A binder for a Streptomyces carrier domain, one change at a time

The target is a carrier domain-containing protein from Streptomyces.

Target sequence: MGTVSKQELAKRVKSVVVDALDLDMEASALADDMSLYSSTLKMDSMTLLHLLVTFEGEFDIEIDDEIVMNANLDTVHSLVNLVWGVVSTRDAEPVPVAARDGLEG

Starting binder sequence: SRLEALVKAAAELIEAADRAAESGEDEREKVYLLEEAIILLFAILREADDDEDGEEAEELAEELRSLLASKYPEFRDRLERYERLFITLWNMFN

Here is the predicted structure of the unmutated complex.
Amino acid sequence: MGTVSKQELAKRVKSVVVDALDLDMEASALADDMSLYSSTLKMDSMTLLHLLVTFEGEFDIEIDDEIVMNANLDTVHSLVNLVWGVVSTRDAEPVPVAARDGLEG
Amino acid sequence: SRLEALVKAAAELIEAADRAAESGEDEREKVYLLEEAIILLFAILREADDDEDGEEAEELAEELRSLLASKYPEFRDRLERYERLFITLWNMFN
């Protein structure tokens, strides 16, 4: 399991999105502020359900409806934040790895 | 009909999962197939909202849910979570 940075997790989430939606683009090309409902992603309820189920398998997490409602899913960044929040909570003690890394700069 | 196609596809996925489970060789394959079957279950429920035969779709979905819960009791909690996710997501788009 190990501790991962939010940046590394975001890269993995974007990769899953590109793969699950069969997009013809690199994961790094998914902008954080890109709308999930844009002409590029065109998510509907079933596509998003499938994606969330895929995240559960890839990250070994459980995503409840309450989490989805609180996430205000609208952009790629909101998906990253959702997964990050669940992964951090599942790891029990979400020690701020980002705080340690951020203080180095 | 679209409803009949969805039910048939879900049944086929469950049968494939049964074969994977019997072999014992690939737990990941079983889980993947059951997840896909659950997603089709929710596609059936969405069709119930659009179909004049919504009662039939609900009955078929209930039969599939019961089949999954009895054959794969370890998926009961997952099935309940996915059902709540489906309803939440459906309401967000409607």
């Amino acid at each position: 399991m190990g501790t991962v940075s939010k940046q590394e997790l975001a890269k993995r989430v974007k990769s899953v999105v590109v793969d699950a939606l069969d997009l013809d683009m690199e994961a790094s090309a998914l902008a954080d502020d890109m709308s999930l409902y844009s002409s590029t992603l065109k998510m509907d309820s079933m596509t998003l359900l499938h994606l969330l189920v895929t995240f559960e398998g890839e990250f070994d997490i459980e995503i409840d409806d309450e989490i989805v409602m609180n996430a205000n899913l609208d952009t790629v960044h909101s998906l990253v934040n959702l997964v990050w929040g669940v992964v951090s909570t599942r790891d029990a003690e979400p020690v701020p790895v980002a705080a340690r890394d951020g203080l180095e700069g | 009909s679209r409803l009949e196609a969805l039910v048939k596809a879900a049944a086929e996925l469950i049968e494939a999962a049964d074969r994977a489970a019997e072999s014992g060789e690939d737990e990941r394959e079983k889980v993947y197939l059951l997840e896909e079957a659950i997603i089709l279950l929710f596609a059936i429920l969405r069709e119930a909202d659009d179909d004049e035969d919504g009662e039939e779709a609900e009955e078929l979905a209930e039969e599939l849910r019961s089949l999954l819960a009895s054959k794969y009791p370890e998926f009961r909690d997952r099935l309940e979570r996915y059902e709540r996710l489906f309803i939440t997501l459906w309401n967000m788009f409607n």

Every complex discussed here is a computer model, and every verdict on binding is a prediction from such models, not a measurement.

Relative to the parent sequence, which for now is the starting binder, would Arg84His be expected to raise or lower binding to the target?

Result: Neither; binding is predicted to stay about the same, so the parent sequence stands. Residue 84 lies on the binder's helix 4. Arginine there forms salt bridges with the target's Asp64 and Asp65, while histidine only grazes Asp65. Elsewhere, the binder's Arg46 gains a salt bridge with the target's Asp44, which may offset the loss.

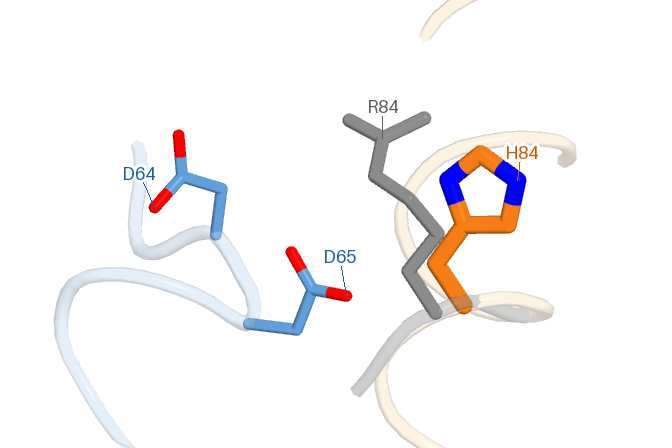
Arg84His beside the target's Asp64 and Asp65, with the old side chain in gray, the new one in orange and the target's residues in blue. Here and below, any dashes link polar atoms that lie close in one sampled model; the text counts only contacts that most of the models share.

Good or bad for binding: Phe86His?

Result: Neither good nor bad, by prediction; the parent sequence is kept. Phe86, also on helix 4, rests against the target's Met46 and Leu49. Histidine keeps Leu49 but loses Met46, and the binder's Glu35 now sits close to the target's Glu56, like charge near like. Both shifts look unhelpful, yet the prediction hardly moves, and the contacts don't say why.

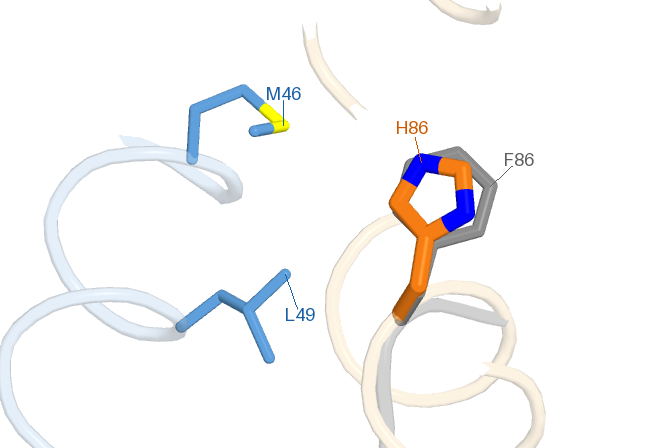
Phe86His, drawn with the target's Met46 and Leu49.

Does Arg84Lys leave the binding affinity of the binder intact?

Result: Yes, predicted affinity is intact, and the parent sequence remains. Lysine keeps the positive charge and still lies against the target's Asp65, but the salt bridges to Asp64 and Asp65 are gone from the model. As with histidine, the binder's Arg46 picks up the target's Asp44, a plausible compensation.

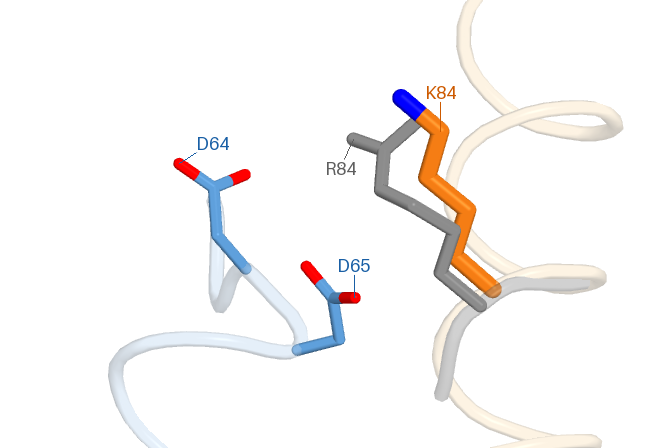
Arg84Lys, drawn with the target's Asp64 and Asp65.

Is binding to the target preserved, improved, or reduced following Arg84Asn?

Result: Preserved, according to the prediction, with no new parent. Asparagine is shorter and uncharged, so it cannot form a salt bridge, though it still touches the target's Asp65. Once more the binder's Arg46 pairs with the target's Asp44. Three different replacements at position 84 now come out level with arginine, which suggests that its salt bridges are not decisive by themselves.

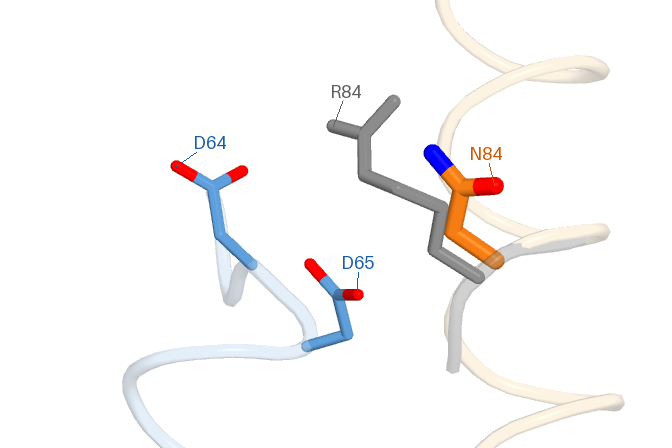
Arg84Asn, drawn with the target's Asp64 and Asp65.

Is complex formation with the target favoured or disfavoured by Glu35Asp?

Result: Favoured, the models predict, and this design becomes the parent sequence. Position 35 is on the binder's helix 2, against the target's Val53. Aspartate carries the same negative charge on a shorter side chain, and it keeps the same contact. The contacts therefore don't explain the gain.

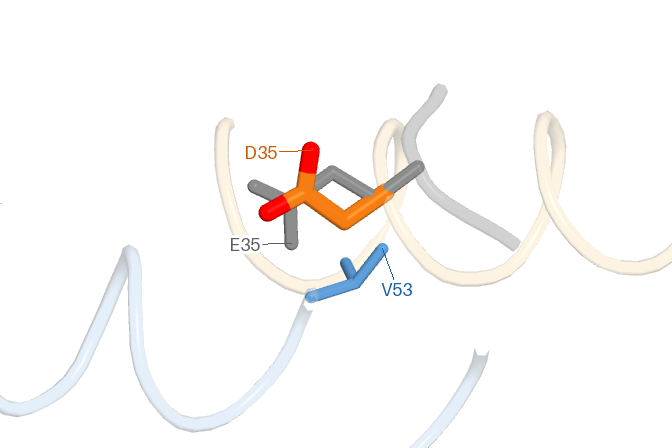
Glu35Asp, drawn with the target's Val53.

Does the variant with Ile39Leu, Arg84Phe and Leu85Ala together hold on to the target more tightly than the new parent?

Result: Seemingly not; its grip is predicted to loosen by a wide margin, and the parent sequence stays. On helix 2, Leu39 still meets the target's His50 and Val53 and adds Leu49. On helix 4, Phe84 touches Asp65 but has no charge to pair with it, and the small Ala85 all but loses Leu49 and Asp65. The binder's Glu36 also loses its hydrogen bond to the target's His50. Lost bulk at 85 is a reasonable suspect, but three changes came together and none can be singled out.

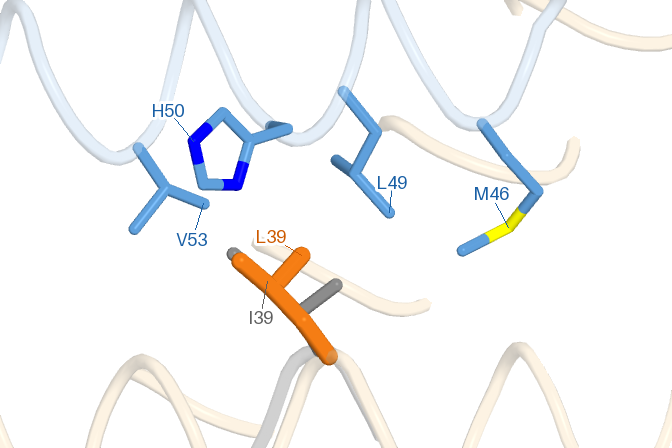
Ile39Leu, drawn with the target's Met46, Leu49, His50 and Val53.

Relative to the parent sequence, would Trp90Phe be expected to raise or lower binding to the target?

Result: Neither; predicted binding is about the same, and the parent is unchanged. Residue 90, on helix 4, makes only slight contact with the target's Ser45, whether it is tryptophan or phenylalanine. With so little at stake there, a swap of one aromatic ring for another probably has little to disturb.

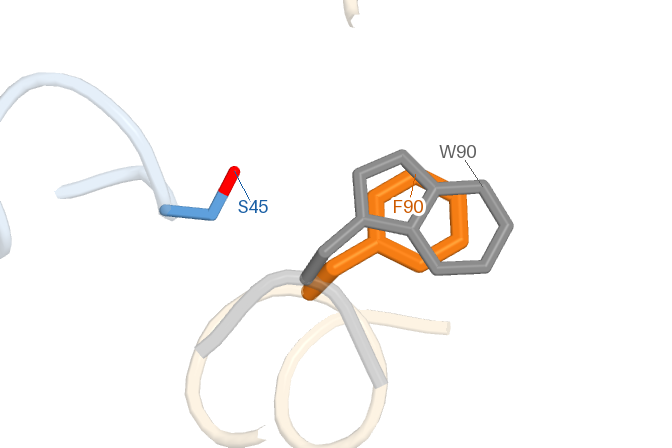
Trp90Phe, drawn with the target's Ser45.

Good or bad for binding: Ile39Phe?

Result: Bad, by prediction; the parent sequence is retained. Phenylalanine keeps isoleucine's contacts with the target's His50 and Val53 and even adds Leu49. Around it, though, the binder's Glu36 loses its hydrogen bond to His50, and the binder's Arg81 loses its salt bridge with the target's Glu62. The likely reading is that the larger ring costs its neighbours more than it earns.

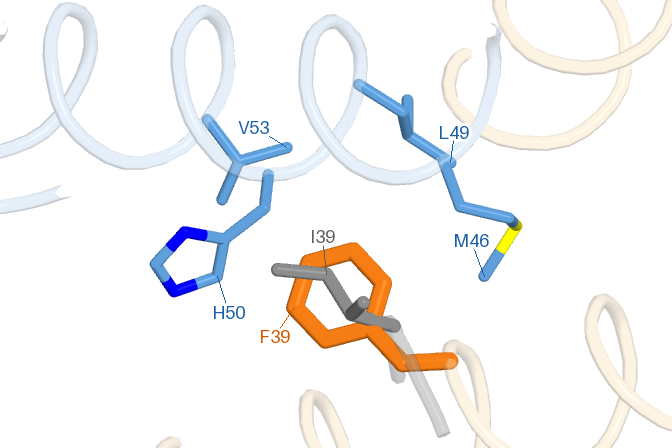
Ile39Phe, drawn with the target's Met46, Leu49, His50 and Val53.

Does Tyr82Arg leave the binding affinity of the binder intact?

Result: No, affinity is predicted to drop, and the parent sequence stays. On helix 4, Tyr82 lies against the target's Val53 and Glu56 and hydrogen-bonds to Glu56. Arginine forms a salt bridge with Glu56 instead, but the binder's neighbouring Arg81 loses its own bridge to that residue, along with its contact with Glu62. The binder's Thr88 and Met92 gain contacts, with Asp65 and Val68, while Leu85 loses Asp65. Perhaps one positive charge has merely displaced another.

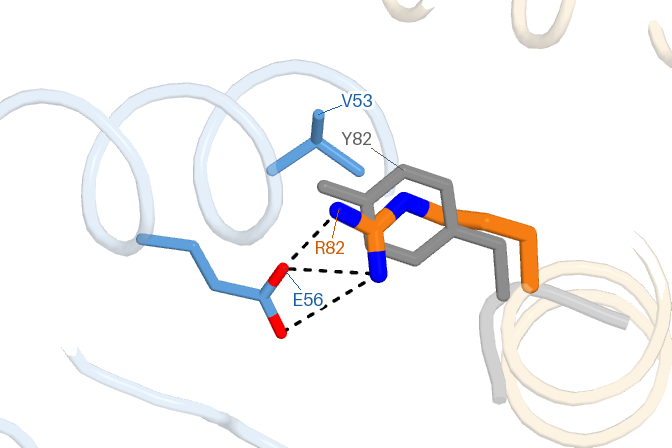
Tyr82Arg, drawn with the target's Val53 and Glu56.

Is binding to the target preserved, improved, or reduced following Tyr82Glu?

Result: Preserved, the prediction says, and the parent sequence is still the one to beat. Glutamate keeps the contact with the target's Val53 but gives up the hydrogen bond to Glu56 and places a negative charge near that negative residue. That ought to hurt. The binder's Thr88 does gain a contact with the target's Asp65, but whether this makes up the difference is not clear from the contacts.

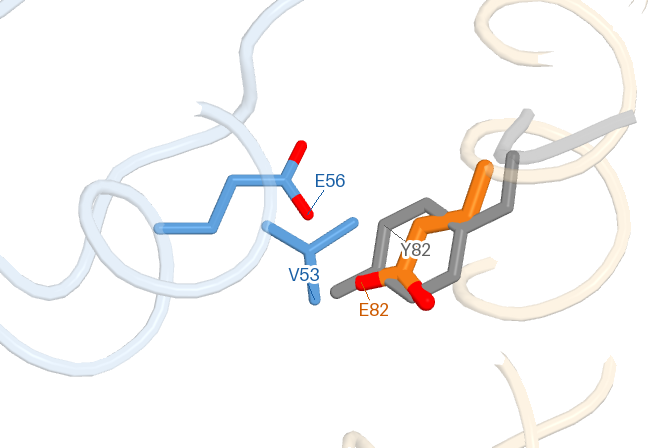
Tyr82Glu, drawn with the target's Val53 and Glu56.

Is complex formation with the target favoured or disfavoured by Ile39Val, Arg81Lys and Phe93Leu, made together?

Result: Disfavoured, by prediction; the parent sequence holds. Val39 keeps the target's His50 and Val53 and adds Met46. Lys81 keeps its salt bridge with Glu56 but loses the one with Glu62. Leu93, near the end of helix 4, still meets Tyr37, Asp44 and Ser45 of the target but gives up Met43 and Leu48. The losses sit at 81 and 93, so suspicion falls there, though the design cannot separate them.

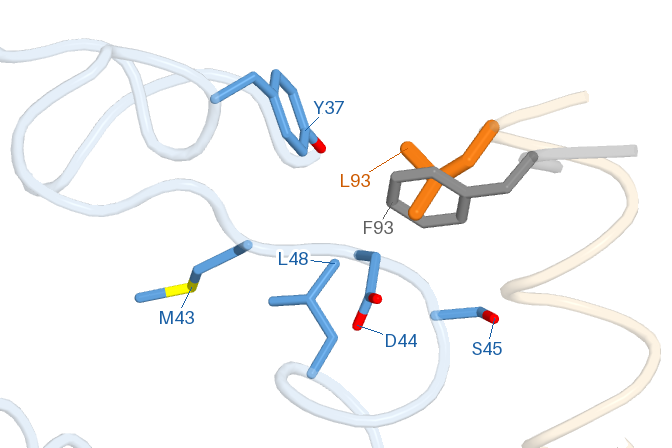
Phe93Leu, drawn with the target's Tyr37, Met43, Asp44, Ser45 and Leu48.

Does the Glu36Leu variant hold on to the target more tightly?

Result: Seemingly not; its grip is predicted to loosen, and the parent sequence is kept. Glu36, on helix 2, both touches the target's His50 and hydrogen-bonds to it. Leucine's side chain is nonpolar and cannot make that bond, and it scarcely reaches His50 at all. This change stands alone, so the loss can be laid at position 36.

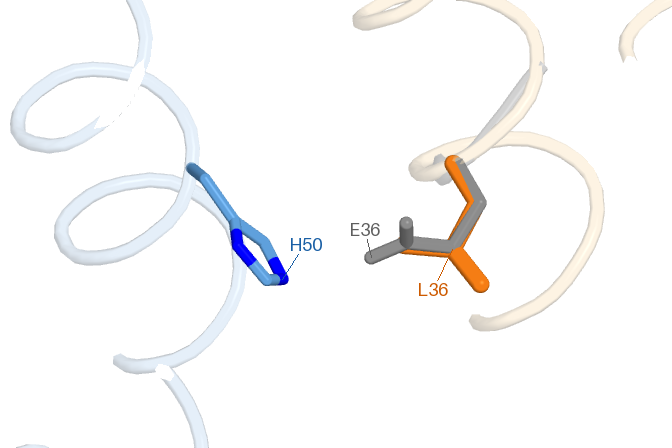
Glu36Leu, drawn with the target's His50.

Relative to the parent sequence, would Ala43Val, Arg46Gln and Arg81Gln together be expected to raise or lower binding to the target?

Result: Lower it, most likely, and by a large margin; the parent sequence remains. On helix 2, Val43 gains the target's Met46, while Gln46 keeps only a faint touch of it. On helix 4, Gln81 is neutral: it hydrogen-bonds to Glu56 but has lost the salt bridges to Glu56 and Glu62. The binder's Asp35 and Ile39 also lose Val53, and Glu36 loses its bond to His50. Losing positive charge near acidic residues probably contributes, but the three changes cannot be told apart.

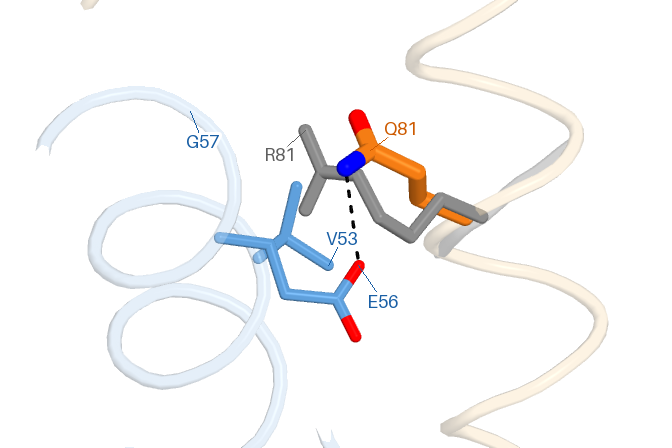
Arg81Gln, with the old binder laid onto the new pose, drawn with the target's Val53, Glu56 and Gly57.

Good or bad for binding: Ala11Arg, Ile39Val and Leu85Ile in one design?

Result: Good, by prediction, and this design becomes the parent sequence. Arg11, on helix 1, has no steady contact with the target, and neither did alanine. Val39 keeps the target's His50 and Val53. Ile85 keeps Leu49 and Asp65 and adds Ile63 and Val68, while the binder's Leu89 also gains Val68. The new contacts centre on position 85, which makes it the likeliest contributor, but no variant isolates it.

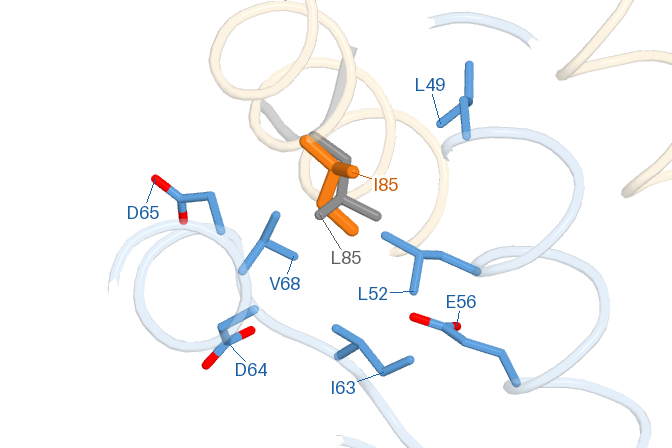
Leu85Ile, drawn with the target's Leu49, Leu52, Glu56, Ile63, Asp64, Asp65 and Val68.

Does Arg78Lys leave the binding affinity of this newest parent intact?

Result: No, affinity is predicted to increase, and the design is carried forward as the parent sequence. Arg78, on helix 4, only brushes the target's Glu56 and Gly57. Lysine has the same charge but forms a salt bridge with Glu56. Nearby, the binder's Tyr82 gains Leu49 and Leu52, with a hydrogen bond to the backbone of Leu52. Arg81 loses its contact with Asp64, and Ile85 loses Leu49. The new salt bridge is a plausible source of the gain.

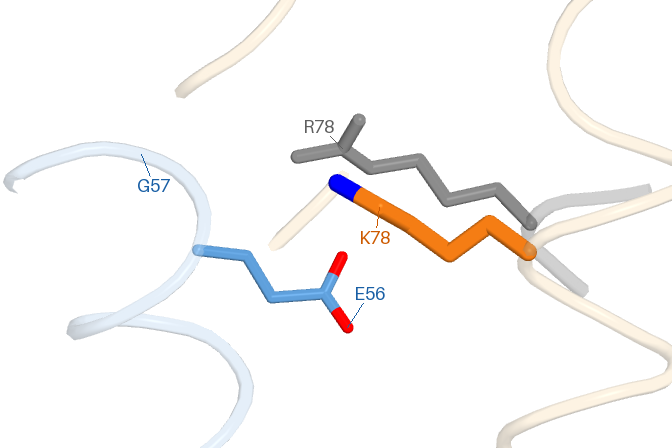
Arg78Lys, drawn with the target's Glu56 and Gly57.

Is binding to the target preserved, improved, or reduced following Arg46Val, Phe86Met and Trp90Phe together?

Result: Reduced, the models predict, so the parent sequence stands. Val46 still rests against the target's Met46, but the positive charge is gone. Met86 keeps Leu49 and loses Met46, while Phe90 firms up its contact with Ser45. Trp90Phe alone was neutral in an earlier parent, so the other two changes, or the combination, are likelier causes. The contacts don't decide between them.

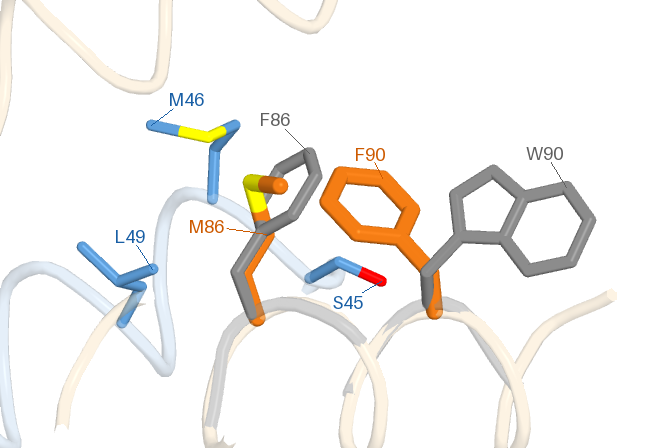
Phe86Met and Trp90Phe, drawn with the target's Ser45, Met46 and Leu49.

The best design overall is therefore the one completed by Arg78Lys, which also carries Ala11Arg, Glu35Asp, Ile39Val and Leu85Ile. It is predicted to bind far better than the starting binder.

Final binder sequence: SRLEALVKAARELIEAADRAAESGEDEREKVYLLDEAIVLLFAILREADDDEDGEEAEELAEELRSLLASKYPEFRDKLERYERIFITLWNMFN

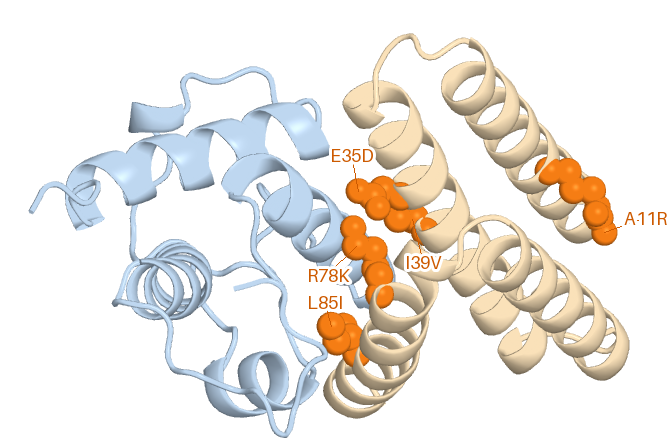
The whole final complex, with the target in pale blue, the binder in pale orange, and the side chains that differ from the start shown as orange spheres.

What does this target want from a binder? The predictions favor two helices with distinct duties. On helix 2, position 36 wants a glutamate that can hydrogen-bond to the target's His50; leucine there is predicted to cost binding. Position 39 wants a modest aliphatic side chain: valine fits in the best design, while phenylalanine is predicted to be too much. Position 35 favors aspartate over glutamate, for reasons the contacts leave open.

On helix 4, positive charge faces the target's acidic Glu56, Glu62, Asp64 and Asp65. Lysine is favored at 78. Arginine looks sensible at 81, though its replacements failed only in company. Position 84 is more forgiving, since histidine, lysine and asparagine all come out level with arginine. At 82, tyrosine serves well and glutamate is tolerated, but arginine is not favored. Greasy bulk suits 85, where isoleucine sits in the best design and alanine in a much weaker one, and probably 93, where phenylalanine meets a broad patch around Ser45. Position 86 accepts histidine, and 90 accepts phenylalanine.

What the predictions advise against is an oversized ring at 39, a nonpolar residue at 36, and an extra arginine at 82 competing with its neighbour. Stripping charge or bulk from several contact positions at once also fares badly, even if the blame cannot be divided.